# Fitting a small helical binder to LprP

How can a protein cover exposed hydrophobic side chains while also satisfying the polar and charged groups around them? That is the problem posed by this site on LprP, an uncharacterized lipoprotein from Mycobacterium bovis, where a sheet of strands is bordered by loops carrying both kinds of charge.

Target sequence: CIKPNTFDPYANPGRGELDRRQKIVNGRPDLETVQQQLANLDATIRAMIAKYSPQTRFSTGVTVSHLTNGCNDPFTRTIGRQEASELFFGRPAPTPQQWLQIVTELAPVFKAAGFRPNNSVPGDPPQPLGAPNYSQIRDDGVTINLVNGDNRGPLGYSYNTGCHLPAAWRTAPPPLNMRPANDPDVHYPYLYGSPGGRTRDAY

The starting binder has 87 residues in four helices and their loops: VDFDAAERLAERLFEAMRRGQGQLYKAKIYYLLEEYPEDLDEIIDVMERVVERLRRKVGGNRDAQRVLDELERVLAPFRRIFEERRR

Predicted structure:
């Protein structure tokens, strides 16, 4: 008997699940669209912080985006890219009152852009507005994270795109250097029609 | 310092990192180490023991193992950052 929902959460996904995941990624906006939306939101976030906490300075040497060759869970082994920022630190952190002003003005901006509170960790309750943690997520995986350190440390700020297809990858295979090497279950042909042959769904 | 909280934070960081959402919890580690700088080595040691336990738990899941490799890389700079600040 197949046992749903009570099994090993770290089991490798089977072919059917991988196909389902790829279909979801294929239906998302292009990576380039999300990158532009994040760039616009980043500018708005930084402007809002500067408005209410003009003393806060972000580390310029840490604002380097890191590119990955693949996607994180639940979209591991799909054809897609997921790009995450570094963790930026803003010093000094906003005071609790400045922080409340910042997130109060940011909240309608995020809501209009389709974000909701990121409650993806089981057992975490929704946080009231003004809580140090301000994490936002969209259905397409875009995430923005802010955490105010107040008197305990700097303001932490990061974002990532979630898993999306570069526009070029909808009509052509990704470059060889962007493919998972030596993974016999990589399934490029959600874009090309796979022969369907594989030896295993997992290692 | 609350070492049980450090363990839970490491576990939550791992699960968030699996989804590409670990930066919030990295910031929380930073705050914990700022609050208890004299416990730095022990806090990091506790978190590394969580990593070792999780490696056994995730077994042959290569994607989860790669996340644990990255988690170890995340922890090392925190030790260096706080040592530099104490000097």
């Amino acid at each position: 008997c197949i046992k749903p929902n009570t099994f090993d959460p770290y089991a490798n996904p089977g072919r059917g699940e991988l196909d389902r995941r790829q279909k979801i990624v294929n239906g998302r906006p292009d990576l380039e669209t999300v990158q532009q939306q994040l760039a616009n939101l980043d500018a708005t976030i930084r402007a809002m912080i500067a408005k209410y906490s003009p003393q806060t300075r972000f580390s310029t040497g840490v604002t380097v985006s890191h590119l990955t060759n693949g996607c994180n869970d639940p979209f591991t082994r799909t054809i897609g890219r997921q790009e995450a920022s570094e963790l930026f630190f803003g010093r000094p952190a906003p005071t609790p009152q400045q922080w409340l002003q910042i997130v109060t003005e940011l909240a309608p901006v995020f809501k209009a852009a389709g974000f909701r509170p990121n409650n993806s960790v089981p057992g975490d309750p929704p946080q009231p507005l003004g809580a140090p943690n301000y994490s936002q997520i969209r259905d397409d995986g875009v995430t923005i994270n802010l955490v105010n350190g107040d008197n305990r440390g700097p303001l932490g700020y990061s974002y990532n795109t979630g898993c999306h297809l570069p526009a070029a990858w909808r009509t052509a295979p990704p470059p060889l250097n962007m493919r998972p090497a030596n993974d016999p279950d990589v399934h490029y042909p959600y874009l090309y029609g796979s022969p369907g042959g594989r030896t295993r769904d997992a290692y | 310092v609350d070492f049980d909280a450090a363990e839970r934070l490491a576990e939550r960081l791992f699960e968030a990192m699996r989804r590409g959402q670990g930066q919030l919890y990295k910031a929380k580690i930073y705050y914990l180490l700022e609050e208890y700088p004299e416990d730095l080595d022990e806090i990091i040691d506790v978190m590394e023991r969580v990593v070792e336990r999780l490696r056994r738990k995730v077994g042959g899941n290569r994607d989860a193992q790669r996340v644990l490799d990255e988690l170890e890389r995340v922890l090392a700079p925190f030790r260096r950052i706080f040592e530099e600040r104490r000097r």

All structures here are computed, and each effect comes from comparing modelled interfaces rather than from measurement. Mutations always refer to the binder, and each variant is made from the best design so far.

## 1. Y25K+A27I+P77V

On binder helix 2, Y25 touches target V121 and hydrogen-bonds to D124, while A27 meets target L87 and V147. P77, on helix 4, has no steady partner. Is this variant predicted to bind more strongly?

Yes, far more strongly, and it becomes the best design so far. I27 extends its reach to target F89, G156 and Y157, V77 meets target V64, and K25 only grazes target S120. Better hydrophobic coverage probably helps, though no single mutation can take the credit.

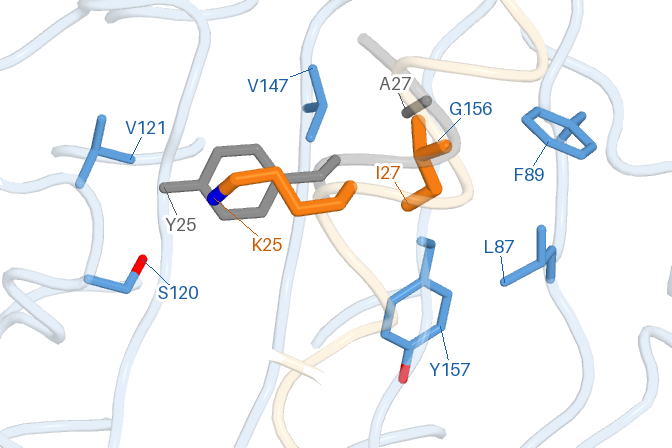
A27I and Y25K near target F89, S120 and V147, with old side chains gray, new ones orange and target residues blue. Throughout, dashed lines are the polar contacts of just the one model drawn; only those that persist from model to model count as bonds in the text.

## 2. I27F+E70S+R85Y

Binder I27 rests on the sheet. On helix 4, E70 touches target S65 and H66, and R85 lies near target R91. How does predicted affinity change?

It falls sharply. The variant has no reliable placement, so its contacts cannot be read. Phenylalanine may be too bulky, but the other mutations could also be responsible.

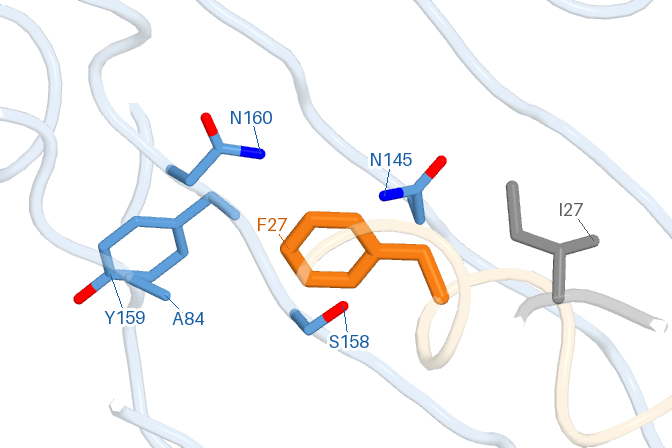
I27F near target N145, S158 and Y159, with the old binder laid onto the new pose.

## 3. I27M+R73E+V77R

Binder I27 covers the patch around target V147, while binder R73 and V77 touch target S65 and V64, respectively. Does this variant hold on more tightly?

Seemingly not; its predicted grip loosens greatly. The binder shifts, M27 keeps only target F89 and V147, E73 loses contact, and R77 reaches target V62 and T63. Poorer hydrophobic fit is a plausible cause.

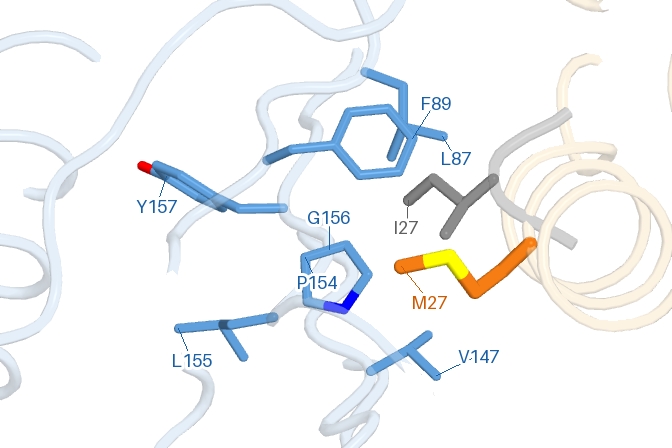
I27M among target L87, F89, V147 and Y157.

## 4. Y31L+E35K

On helix 2, binder Y31 hydrogen-bonds to the target backbone at V147, P154 and G156, and binder E35 pairs with target R152. Is stronger binding predicted?

Yes, it appears stronger, and both mutations are carried forward. L31 nestles against target F89, V147 and P154, and K35 forms a salt bridge with target D150. Nonpolar packing, the new charge pair or both apparently outweigh the lost bonds.

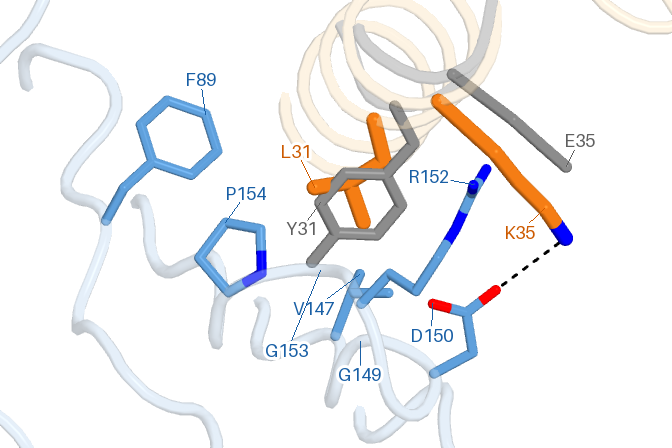
Y31L and E35K beside target F89, D150, R152 and P154.

## 5. L13A+Y36H+K57R+V74A

Of these binder residues, only V74 on helix 4 has a steady partner, target V64. What happens to predicted affinity?

It holds steady, and the variant is set aside. A74 just brushes target V64 and the others remain unengaged, suggesting that valine's extra bulk is dispensable.

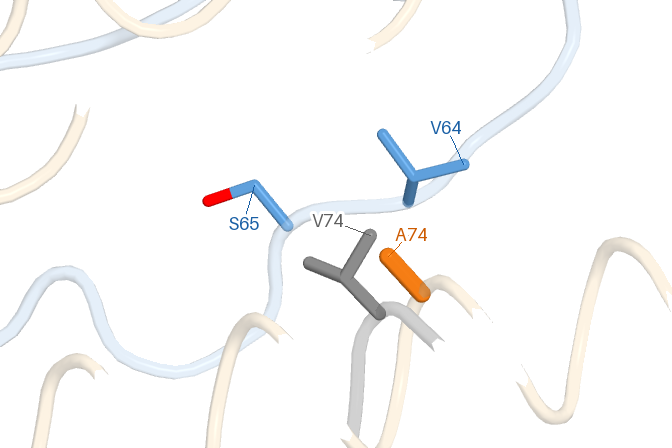
V74A beside target V64 and S65.

## 6. K26L+V67S+R73G

Binder K26, on helix 2, leans on target L87; the two helix 4 residues have no lasting contacts. Does the modelled grip tighten?

Seemingly not; it stays similar. L26 meets target L67, G73 grazes target H66, and S67 stays unengaged. One packing contact may simply replace another.

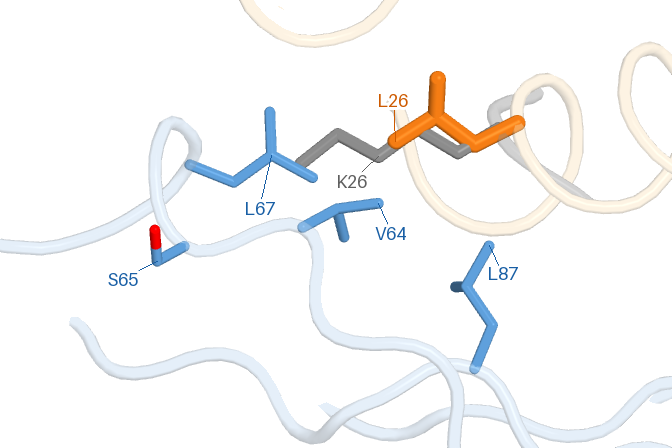
K26L near target L67 and L87.

## 7. I27M+E84A

Binder I27 touches target V147, G156 and Y157, while E84 on helix 4 has no partner. Is this variant predicted to bind more strongly?

No, it appears to bind more weakly. M27 spreads to target L87, F89, N145 and S158 but leaves V147. Since A84 also lacks a partner, methionine is the likelier cause: a flexible chain can touch more and still fit less well.

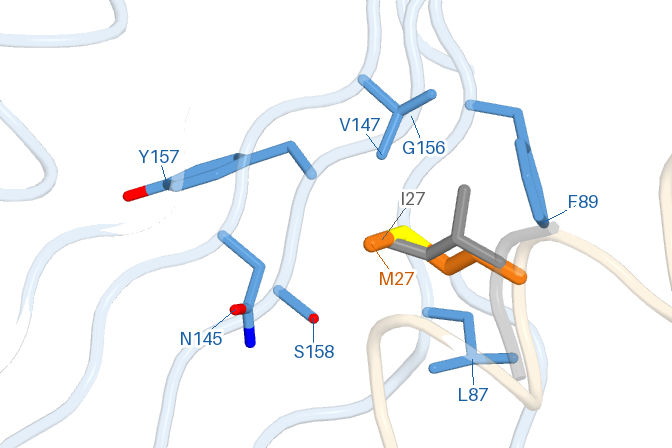
I27M among target L87, N145, V147 and S158.

## 8. A6V+N61H+V74A+E83R

Binder loop residue N61 touches target Y10, and binder V74 touches target V64; the other two positions are unengaged. How does predicted affinity respond?

It stays about level. H61 hydrogen-bonds to target D8 and the backbone of Y10, while A74 skims target V64 and S65. The new bonds may do little more than replace bonds to water.

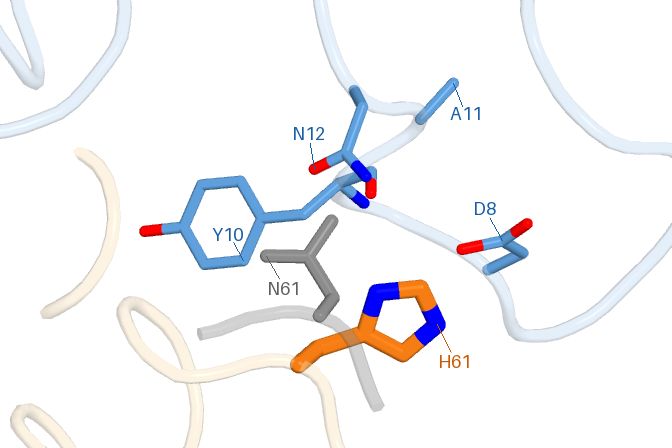
N61H beside target D8 and Y10.

## 9. F3W+L24F+K26L+R73G

On helix 2, L24 meets target N145 and V147, and K26 meets target L87. Binder F3 and R73 lack steady contacts. Does this variant hold on more tightly?

Seemingly not; its predicted grip is similar. F24 adds target N133 and S135, and L26 moves to target V64. Position 24 appears to accept a ring without clear benefit.

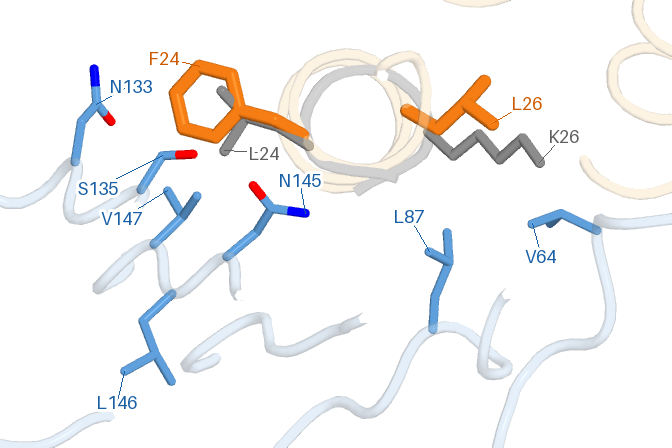
L24F and K26L near target V64, N133 and V147.

## 10. I27A+L31Y

Binder I27 and L31 together cover target F89, V147, P154, G156 and Y157. Is restoring their starting residues predicted to strengthen binding?

No, binding appears far weaker. A27 touches only target F89, and although Y31 regains hydrogen bonds to the target backbone, neither covers target V147. This points to the aliphatic pair's importance without separating their shares.

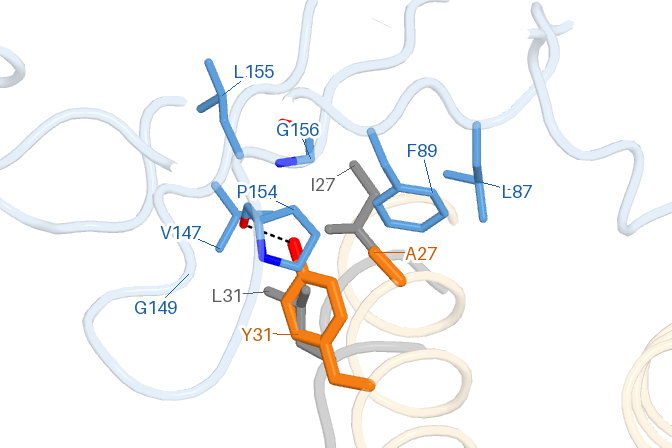
L31Y and I27A around target F89, V147 and P154.

## 11. K26L+K57R

Binder K26 touches target L87, while K57 on helix 3 has no steady partner. Which way does predicted affinity move?

It hardly moves. The binder shifts, with L26 still on target L87 and R57 reaching target I2, P4 and N5. Contacts with a chain end, often flexible, may be worth little.

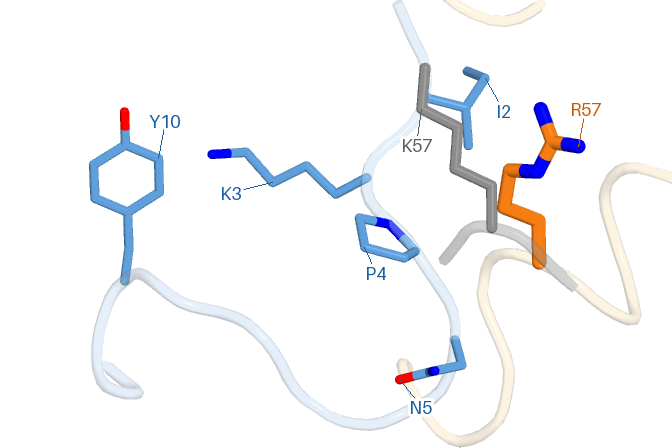
K57R near target I2, P4 and N5.

## 12. R12S+I27T+V77W

Binder I27 sits on target V147, G156 and Y157, and V77 on target V64; R12, on helix 1, is unengaged. Is a tighter grip expected?

Seemingly not; it loosens. T27 retains only target V147, W77 spreads over target T63, V64 and S65, and S12 grazes target P122. Threonine is branched like isoleucine but smaller and polar, which may explain the loss.

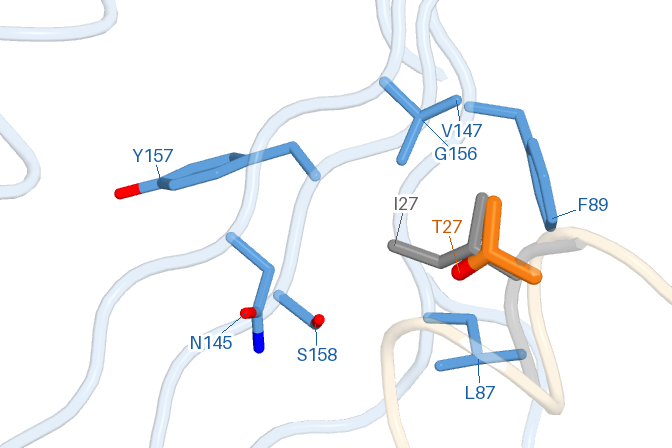
I27T beside target V147, G156 and Y157.

## 13. Q23H+Y30I+E34W+K35W

Along binder helix 2, Q23 hydrogen-bonds to target S158 and the S85 backbone, and Y30 touches target V62 and F89. Binder E34 and K35 pair with target R91 and D150. Is stronger binding predicted?

No, it appears much weaker. Both salt bridges vanish as the tryptophans settle around target R91 and R152. H23 keeps its bond to target S158 but not S85, and I30 touches only target F89. Lost polar pairing probably contributes.

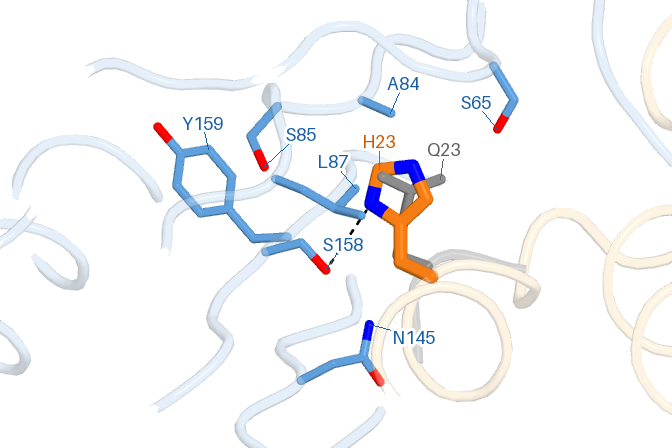
Q23H near target S85, L87 and S158.

## 14. R12N+K35Q

Binder R12 is unengaged, and binder K35 pairs with target D150. What becomes of predicted affinity?

It holds steady. N12 meets target P122, and Q35 rests against target R152. The lost salt bridge therefore seems dispensable, hinting that leucine mattered more in variant 4.

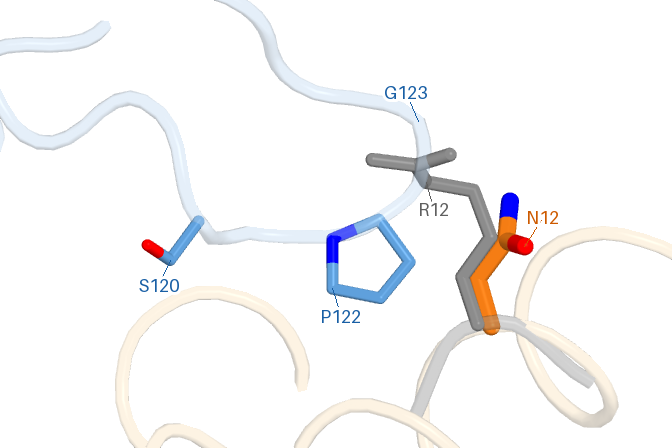
R12N beside target S120, P122 and G123.

## 15. K26L+V74A+R85K+R87Q

Binder K26 and V74 touch target L87 and V64. Binder R85 lies near the like charge of target R91, and the terminal R87 is unengaged. Does this variant hold on more tightly?

Seemingly yes, by a slight predicted margin, making it the best design so far. L26 grazes target V64 and L87, A74 rests on target V64, and K85 remains near target R91. These contacts do not explain the gain, and K26L and V74A each appear earlier in neutral variants.

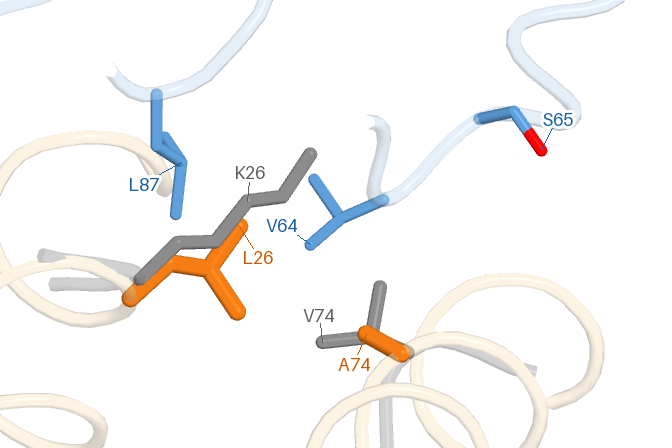
K26L and V74A near target V64, S65 and L87.

## 16. E34K+R66W+E70T+R73S

Binder E34 and R66 form salt bridges with target R91 and D183, though R66 also lies near target R179. Binder E70 touches target H66, and binder R73 is unengaged. Is this variant predicted to bind more strongly?

No, it appears comparable. K34 meets target R152, W66 covers target T68 and N69, and T70 and S73 engage target L67. These contacts may offset the lost bridges.

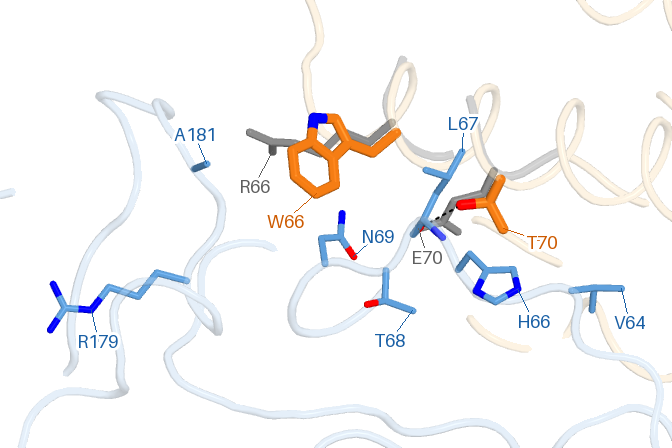
R66W and E70T near target H66, L67, T68 and N69.

## 17. Q23S+I27W+E34Y+R62N

Binder Q23 hydrogen-bonds to target Y159 and N160, and binder I27 sits on the sheet. Binder E34 and R62 pair with target R91 and D185. How does predicted affinity change?

It falls steeply, and the binder docks differently. W27 lies across target L87, N133, N145 and V147, S23 scarcely reaches the target, and both bridges disappear. Tryptophan's bulk may displace the helix, but the polar losses could matter as much.

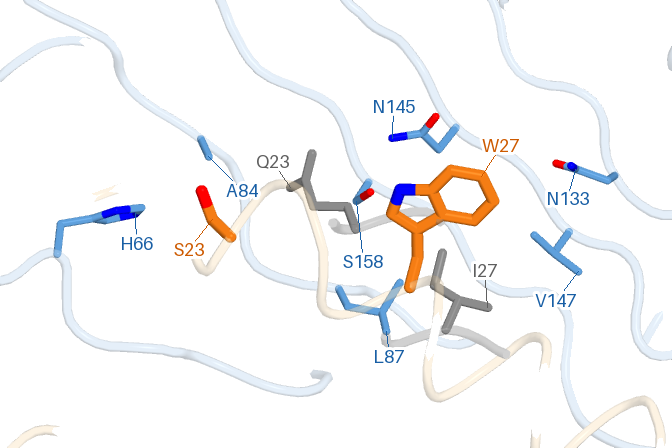
I27W and Q23S near target A84, L87, N145 and V147.

## What this target wants from a binder

The best design overall is variant 15, predicted to bind far more strongly than the start, with a confidently modelled interface. It carries Y25K+K26L+A27I+Y31L+E35K+V74A+P77V+R85K+R87Q.

Final sequence: VDFDAAERLAERLFEAMRRGQGQLKLIKIYLLLEKYPEDLDEIIDVMERVVERLRRKVGGNRDAQRVLDELERALAVFRRIFEEKRQ

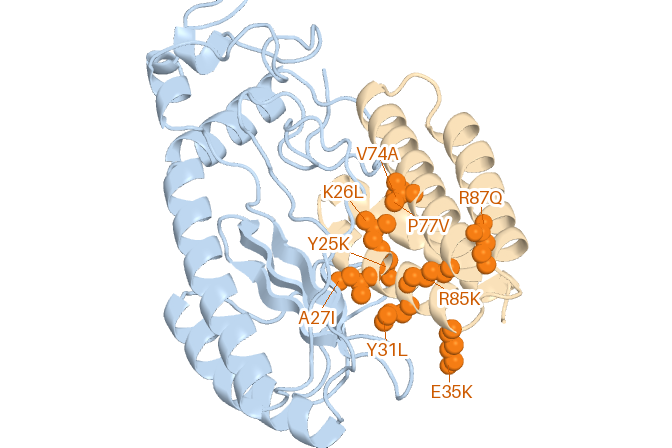
The final complex, with the target pale blue, the binder pale orange and side chains that differ from the start as orange spheres.

The predictions favor medium-sized aliphatic side chains where helix 2 crosses the sheet: isoleucine at 27 against target V147, G156 and Y157, and leucine at 31 by target P154. Position 24 accepts leucine or phenylalanine. On helix 4, small nonpolar residues at 74 and 77 suit the area around target V64.

Around this core, the favored design keeps binder Q23 bonded to a target strand, Y30 on target F89, and F14 and N61 on target Y10. Binder R18, K25 and D63 complement the charges of target D73, D124 and R77, while the salt bridges at binder positions 34, 35 and 66 appear replaceable.

Above all, the predictions argue against making position 27 smaller, polar, more flexible or aromatic: every such variant fares worse, although each carries other mutations too. They also disfavor replacing several polar partners on helix 2 at once, and offer little reward for simply adding contacts at the rim.